Side-chain replacements in a minibinder against a putative acetyltransferase

Our target was a putative acetyltransferase from Alphaproteobacteria.

Target sequence: MIHPLIRAATTDDAHALSALIQDAVRTTNSRDYGPAIIDAICANFTRDKVIEKMSQRDVFVAASEASVLGTVSLATISPDAGRLHSMFVAPRHQGGGIGRRLVQHLERHAASKGLSQLSLSSSITARPFYAKLGYALVRFEDRPDGSTFLMSKSLL

Starting binder sequence: MEVTVIIPYPPDLELVRRIKEAARRIGRERGFKQVNFGFEVVRDERGRLKFKVTIVFLKEPTVPDF

A model of the two together, with the target as the first chain:
């Protein structure tokens, strides 16, 4: 069993993160979203776009040796609320608890910053995963660019 | 820009369609490039179920940001 270390990302991770996220989107999210939408999502996760996001968010990775196996990001949106973004686990390593560990690490980090609420936009595929972690459905979002579920959790 | 419309629960699907069509027309007239809809079951002050439609007008198209 692989037990990756969860750590803050650095810009040296950007290439691996870009590859991981695009592979996960094309493998996992392609079941629920059409090819044009998948391509548009992946275009937001080029190496340069990943670096840009890292300047705006607290980014964590699950890493083992030289491999990045998963990632999650926190954006602070107000003094007491944060947004979970970009939660992806390498397709070959899904189901082993890496996603849960990443989200729980992010939740502890958010609480340490004084945030009391987290929200996220879940894909159709990921909704049961977040529900098991205590995220409640806030609303269904009907979007021409791909529908999502807004979910939230109190950290108090 | 965000606008909220509250309608009875369970929602009449034809009414929802008309709300969407009206919102898209208003969006085009006012120069918005995309309109998103949020759908939420809520309770009023007396505890009765209502259906909340949130209409989000966007100047530029977006993609899902998971």
């Amino acid at each position: 069993m692989i037990h990756p270390l969860i750590r803050a990302a650095t810009t040296d991770d950007a290439h691996a993160l870009s590859a991981l996220i695009q592979d996960a989107v094309r493998t996992t999210n392609s079941r629920d979203y059409g090819p044009a939408i998948i391509d548009a999502i992946c275009a937001n996760f080029t190496r340069d776009k990943v670096i840009e996001k890292m300047s705006q968010r607290d980014v964590f990775v699950a890493a083992s040796e030289a491999s990045v196996l998963g990632t999650v990001s926190l954006a602070t949106i107000s003094p007491d609320a944060g947004r979970l973004h970009s939660m992806f686990v390498a397709p070959r390593h899904q189901g082993g608890g890496i996603g849960r560990r990443l989200v729980q690490h992010l939740e502890r980090h958010a609480a340490s910053k004084g945030l009391s609420q987290l929200s996220l936009s879940s894909s159709i595929t990921a909704r049961p995963f977040y529900a098991k972690l205590g995220y409640a459905l806030v609303r269904f979002e009907d979007r021409p660019d791909g529908s999502t579920f807004l979910m939230s959790k109190s950290l108090l | 820009m965000e606008v909220t419309v509250i309608i009875p629960y369970p929602p009449d699907l034809e009414l929802v369609r008309r709300i969407k069509e009206a919102a898209r027309r208003i969006g085009r007239e006012r120069g918005f490039k995309q309109v998103n809809f949020g759908f939420e079951v809520v309770r009023d002050e007396r505890g009765r179920l209502k259906f909340k439609v949130t209409i989000v007008f966007l100047k530029e198209p977006t993609v899902p940001d998971f």

Every structure and binding outcome here was predicted by computer, and none was measured.

We began with G38D and E40Q, both on the binder's second strand. G38 had only grazed the target's R139, F140 and E141, while E40 rested against R139. Predicted affinity went up, and this variant became the reference, the best design so far and the base for further replacements. Q40 still leaned on R139, and D38 formed salt bridges with the target's R139 and R143. Pairing with two arginines probably outweighed the nearby like charge of E141, although the two replacements were not tested separately.

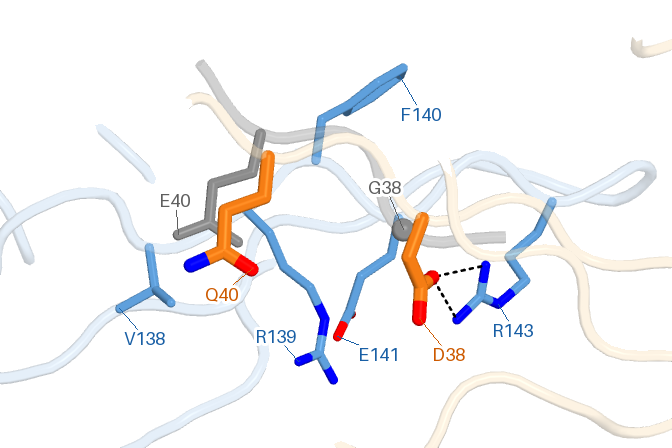
G38D and E40Q beside target R139, E141 and R143, with old side chains gray, new ones orange and target residues blue. Dashes in these pictures mark polar contacts in a single prediction; the discussion ignores those that don't recur across predictions.

Next came V5L, F39Y and V56I. The valines, on the binder's first and third strands, had no lasting contact with the target. F39, on the second, paired its backbone with target F140 and lay against F140 and D142. Incorporating the three boosted predicted affinity, and all were carried into the new reference. Y39 kept those contacts and added a hydrogen bond to D142, while L5 and I56 stayed out of the interface. The hydroxyl was the visible explanation, but the other two may have helped within the fold.

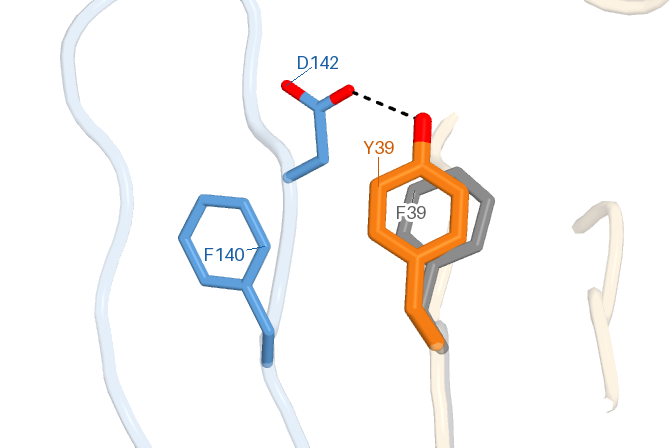
F39Y beside target F140 and D142.

The following variant combined F37I on the second strand with T62M and P64R in the binder's tail loop. F37 made backbone hydrogen bonds to target D142 and R143, T62 brushed target I37, and P64 nestled against target Y33, I37 and I41. Once introduced, these replacements impaired modelled binding, so the reference stood. The backbone bonds survived and M62 found no steady partner, but R64 turned to a salt bridge with target D145. Leaving the proline's hydrophobic patch may have cost more than that bridge returned.

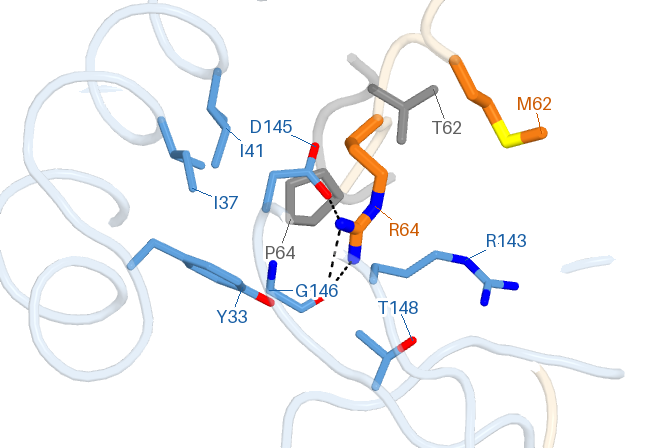
P64R and T62M near target Y33, I37, I41 and D145.

Then D38G and Y39F restored two starting residues, alongside F57Y. D38 had bridged the target's R139 and R143, Y39 had hydrogen bonded to its D142, and F57, on the third strand, had no regular contact. Computed affinity went down, and the variant was dropped. Both salt bridges and the hydroxyl's bond vanished, while Y57 stayed clear of the target, which suggested that those polar contacts had been useful.

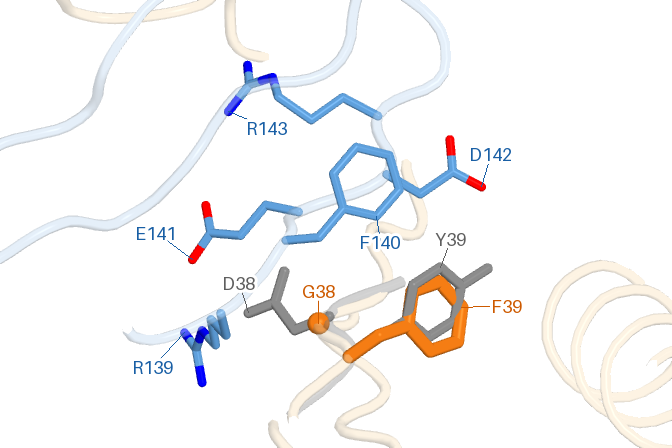
Y39F and D38G near target R139, F140, D142 and R143.

V35A, F37T and D38Y all fell on the second strand. V35 had skimmed target P144, F37 had bonded through its backbone to D142 and R143, and D38 had held the two arginines. Incorporating them reduced predicted affinity relative to the reference. Y38 lay against target R139 and E141 without salt bridges, and T37 lost the bond to R143. Aromatic packing seemed a poor substitute for the charge, though the smaller residues at 35 and 37 could also have loosened the fold.

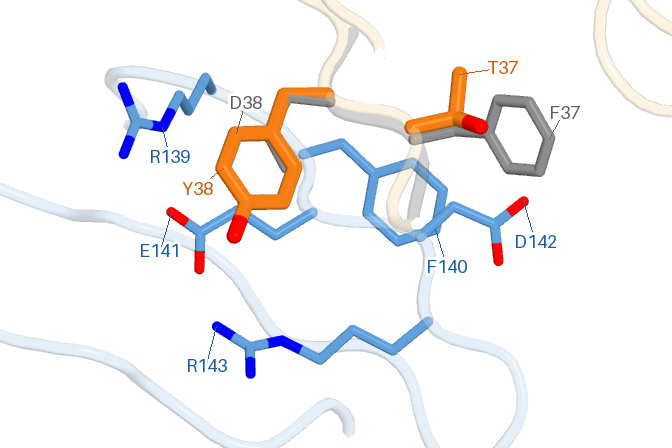
D38Y and F37T near target R139, E141, D142 and R143.

Another variant paired N36E with F57Y. N36, on the second strand, rested on target R143, and F57 lay outside the interface. In this binder the pair had essentially no effect on predicted binding, and the reference was kept. E36 did gain a salt bridge to R143. Perhaps it added little because the binder's D38 already engaged that arginine, or perhaps F57Y offset it.

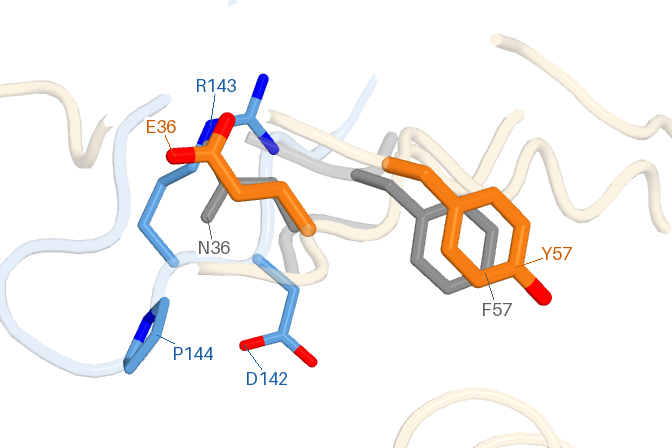
N36E and F57Y, with target D142, R143 and P144.

Y39R came with D65L. Y39 had sat against target F140 and D142, whereas D65, in the tail, only skirted target R57, R83, H85 and S121. Predicted affinity fell far below the reference, and no reliable bound structure emerged. Losing the ring could have hurt, as could putting leucine where an acid had faced basic residues.

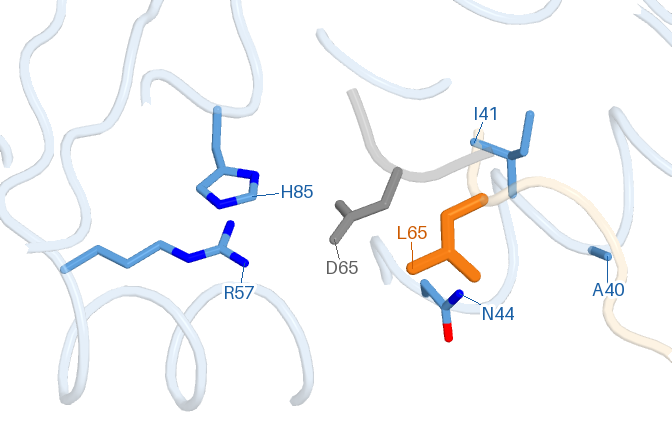
D65L, overlaid on the earlier design's pose, near target N44, R57 and H85.

K20M and D65S followed. K20, on the binder's first helix, formed a salt bridge with target D142, and D65 lay loosely near R57 and H85. Incorporating the pair sharply reduced predicted affinity, and neither was kept. The binder's placement was uncertain, but each replacement removed a charge that plausibly complemented the target.

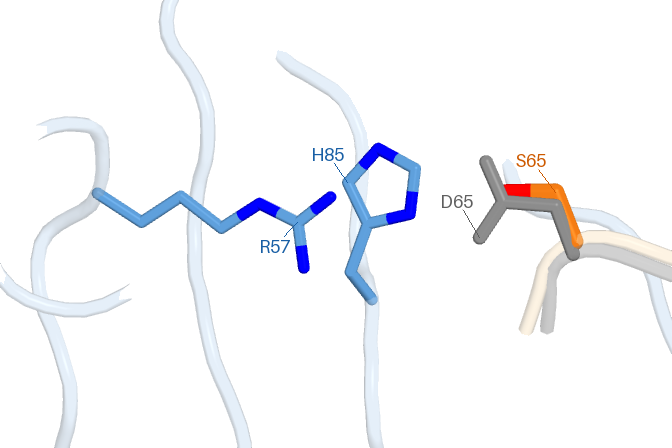
D65S near target R57 and H85.

D65S appeared again with F37W, changing that lightly touching aspartate and the residue whose backbone bonded to target D142 and R143. Introduced into the reference, they severely impaired modelled binding. With no trustworthy complex to inspect, we could only suspect the bulk of tryptophan, the missing acid, or both.

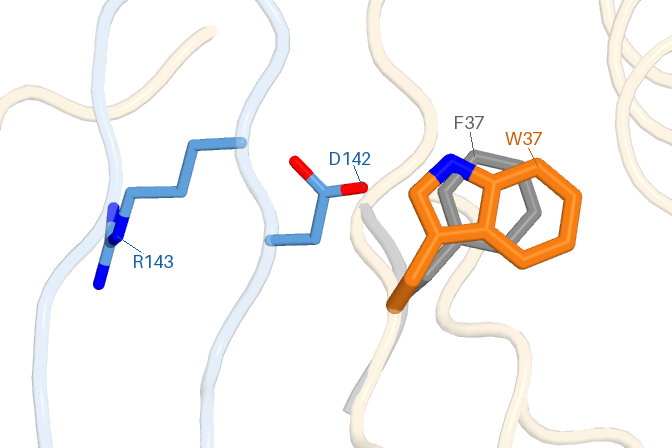
F37W beside target D142 and R143.

P64W and D65S then altered neighbours in the tail: the proline on target Y33, I37 and I41, and the aspartate near R57. Computed affinity dropped steeply, leaving the reference in place. No dependable binding arrangement was found. Tryptophan may have been too large for the proline's seat, but D65S was common to three large losses and might have sufficed.

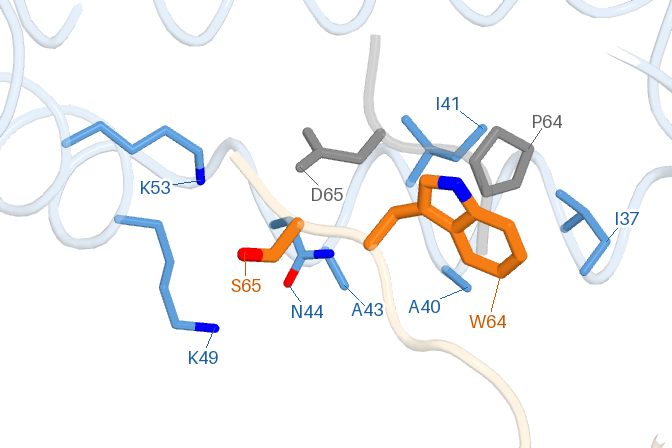
P64W and D65S, overlaid on the earlier design's pose, near target I37, A40, I41 and N44.

The next set was F37N, Y39E and F66H. F37 and Y39 paired with the target's strand at D142 and F140. F66, the binder's terminal residue, sat among target N29, Y33 and F88, with a backbone bond to S86. Incorporating these greatly reduced predicted affinity, and they were discarded. The contacts could not be assigned, but three large aromatic residues had become more polar, and E39 might have repelled target D142.

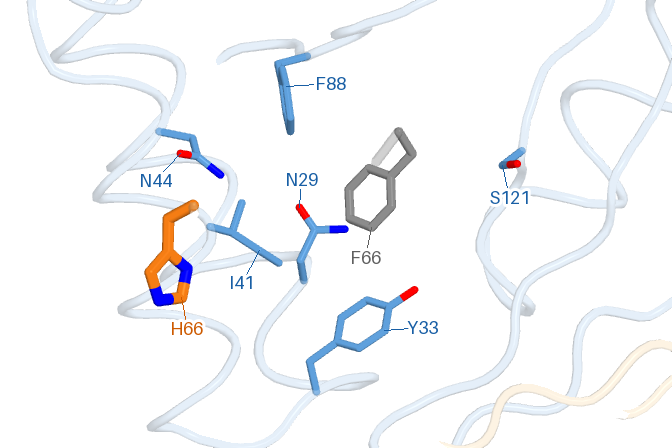
F66H, overlaid on the earlier design's pose, near target N29, Y33, I41 and F88.

P64I, D65L and F66Y rewrote the tip of the tail, where P64 met target Y33, I37 and I41, D65 hovered near R57, and F66 met N29, Y33 and F88. Together they left modelled binding far weaker than the reference's. I64 had no stable contact, and L65 merely brushed target N44. Y66 touched I41 and F88 and hydrogen bonded to N29, but lost the backbone bond to S86. The tail had apparently slipped, perhaps partly for want of proline's rigidity.

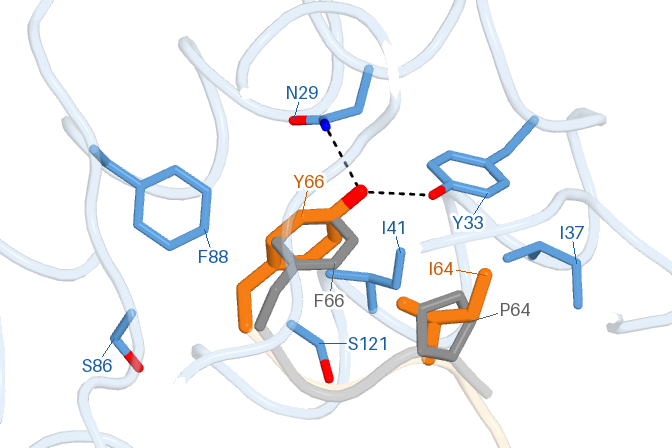
F66Y and P64I near target N29, Y33, I41, S86 and F88.

Then came F37N, V63H and D65Q. F37 had bonded to target D142 and R143, V63 in the tail had covered the target's helical A40 and I41, and D65 had lain near R57. Predicted affinity went far down, so the reference remained. N37 kept only the backbone bond to D142, H63 reached only A40, and Q65 just grazed S121. Lost hydrophobic cover and lost charge probably both mattered, though these modest contact changes hardly explained so large a fall.

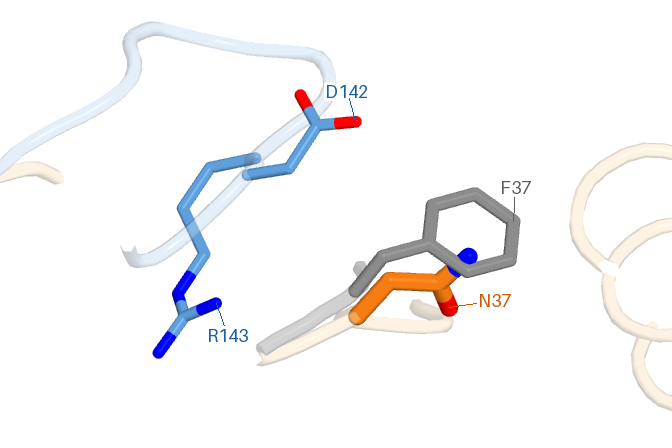
F37N beside target D142 and R143.

K20R, Q34K and F66K involved the helix, second strand and tail. K20 had bridged to target D142, Q34 had leaned on P144, and F66 had lain among N29, Y33 and F88. Incorporating them cut predicted affinity drastically, and none was retained. The complex could not be modelled with confidence. A charged lysine in an aromatic pocket was the likeliest culprit, though it was not tested alone.

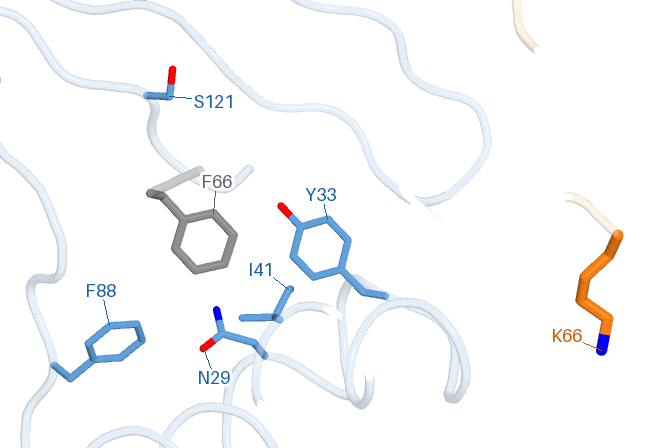
F66K, overlaid on the earlier design's pose, near target N29, Y33 and F88.

D38F and F66H replaced the binder's partner for target R139 and R143 and its ring beside Y33 and F88. When introduced, they badly impaired computed binding, and the reference held. No convincing docked structure resulted. Phenylalanine could not form the salt bridges, and histidine was presumably too polar for the pocket, so two anchors may have weakened at once.

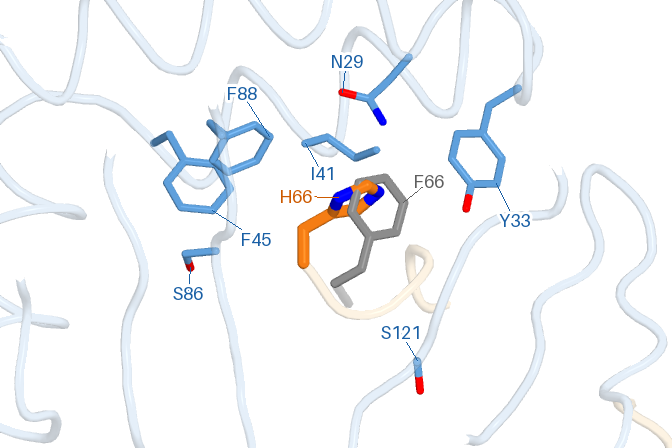
F66H near target Y33, I41, S86 and F88.

Y39R returned with D65H, removing the tyrosine on target F140 and D142 and the aspartate near R57 and H85. Predicted affinity sank far beneath the reference, and the binder's position was unresolved. Arginine might in principle have paired with D142, but any such benefit seemed too small to cover the loss of the ring and the acid.

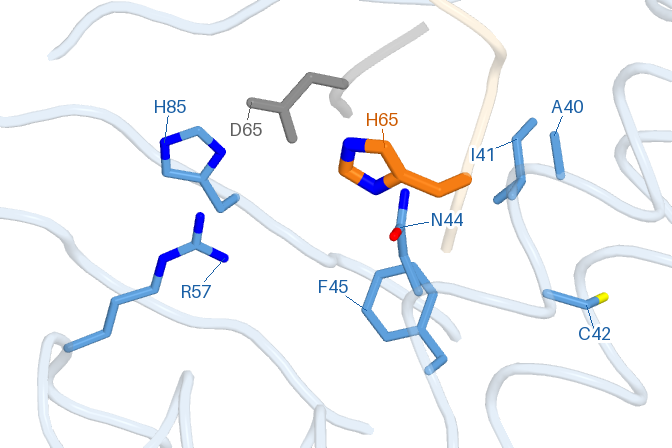
D65H, overlaid on the earlier design's pose, near target N44, R57 and H85.

Q34F and N36E changed the second strand, where Q34 touched target P144 and N36 touched R143. Incorporating them boosted predicted affinity, and this variant became the reference. E36 formed a salt bridge with R143, while F34 had no persistent target contact. Elsewhere, the binder's Q40 moved from target R139 to V138, its P64 gained T148, and its F66 lost F88. Since N36E had made the same bridge without benefit alongside F57Y, F34 may have helped indirectly, or F57Y may have masked a gain. The contacts did not settle it.

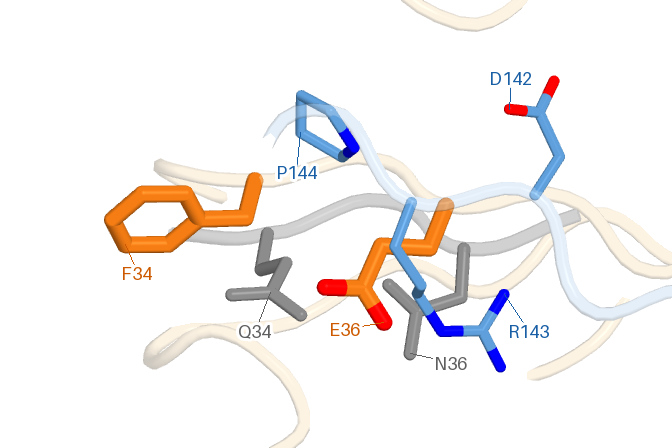
N36E and Q34F beside target D142, R143 and P144.

That variant was the best overall. It carried V5L, Q34F, N36E, G38D, F39Y, E40Q and V56I, had a confidently modelled interface, and was predicted to bind far better than the starting design.

Final binder sequence: MEVTLIIPYPPDLELVRRIKEAARRIGRERGFKFVEFDYQVVRDERGRLKFKVTIIFLKEPTVPDF

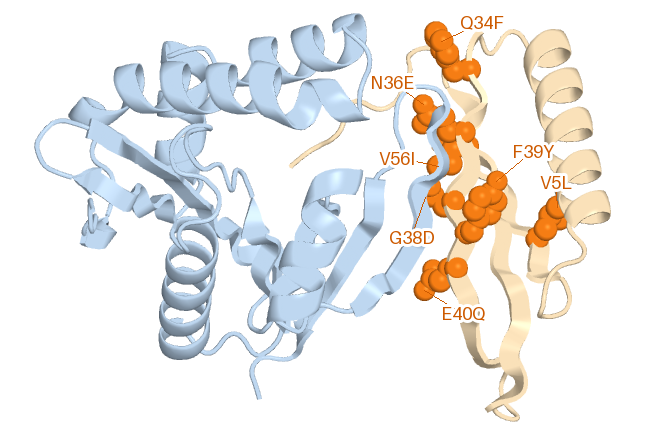
The whole final complex, with the target pale blue, the binder pale orange and side chains that differ from the start as orange spheres.

So what did this target want? The predictions favored a binder strand whose backbone, at F37 and Y39, paired with the target's D142 and F140. Around it they favored complementary side chains: aspartate at binder position 38 for target R139 and R143, tyrosine at 39 and lysine at 20 for target D142, and, less certainly, glutamate at 36 for R143.

They also favored keeping the binder's tail intact, with compact, nonpolar V63 and P64 on the target's I37, A40 and I41, and F66 beside target Y33 with its backbone bonded to S86. The binder's D65 looked worth keeping despite its faint contacts, since every variant that replaced it fared far worse, though always with other replacements present. The things to avoid, as far as these combined changes could show, were losing the acid at binder position 38 or 65, exchanging the phenylalanine at 37 or the proline at 64, placing a charge at 39, and putting a more polar or charged side chain at 66.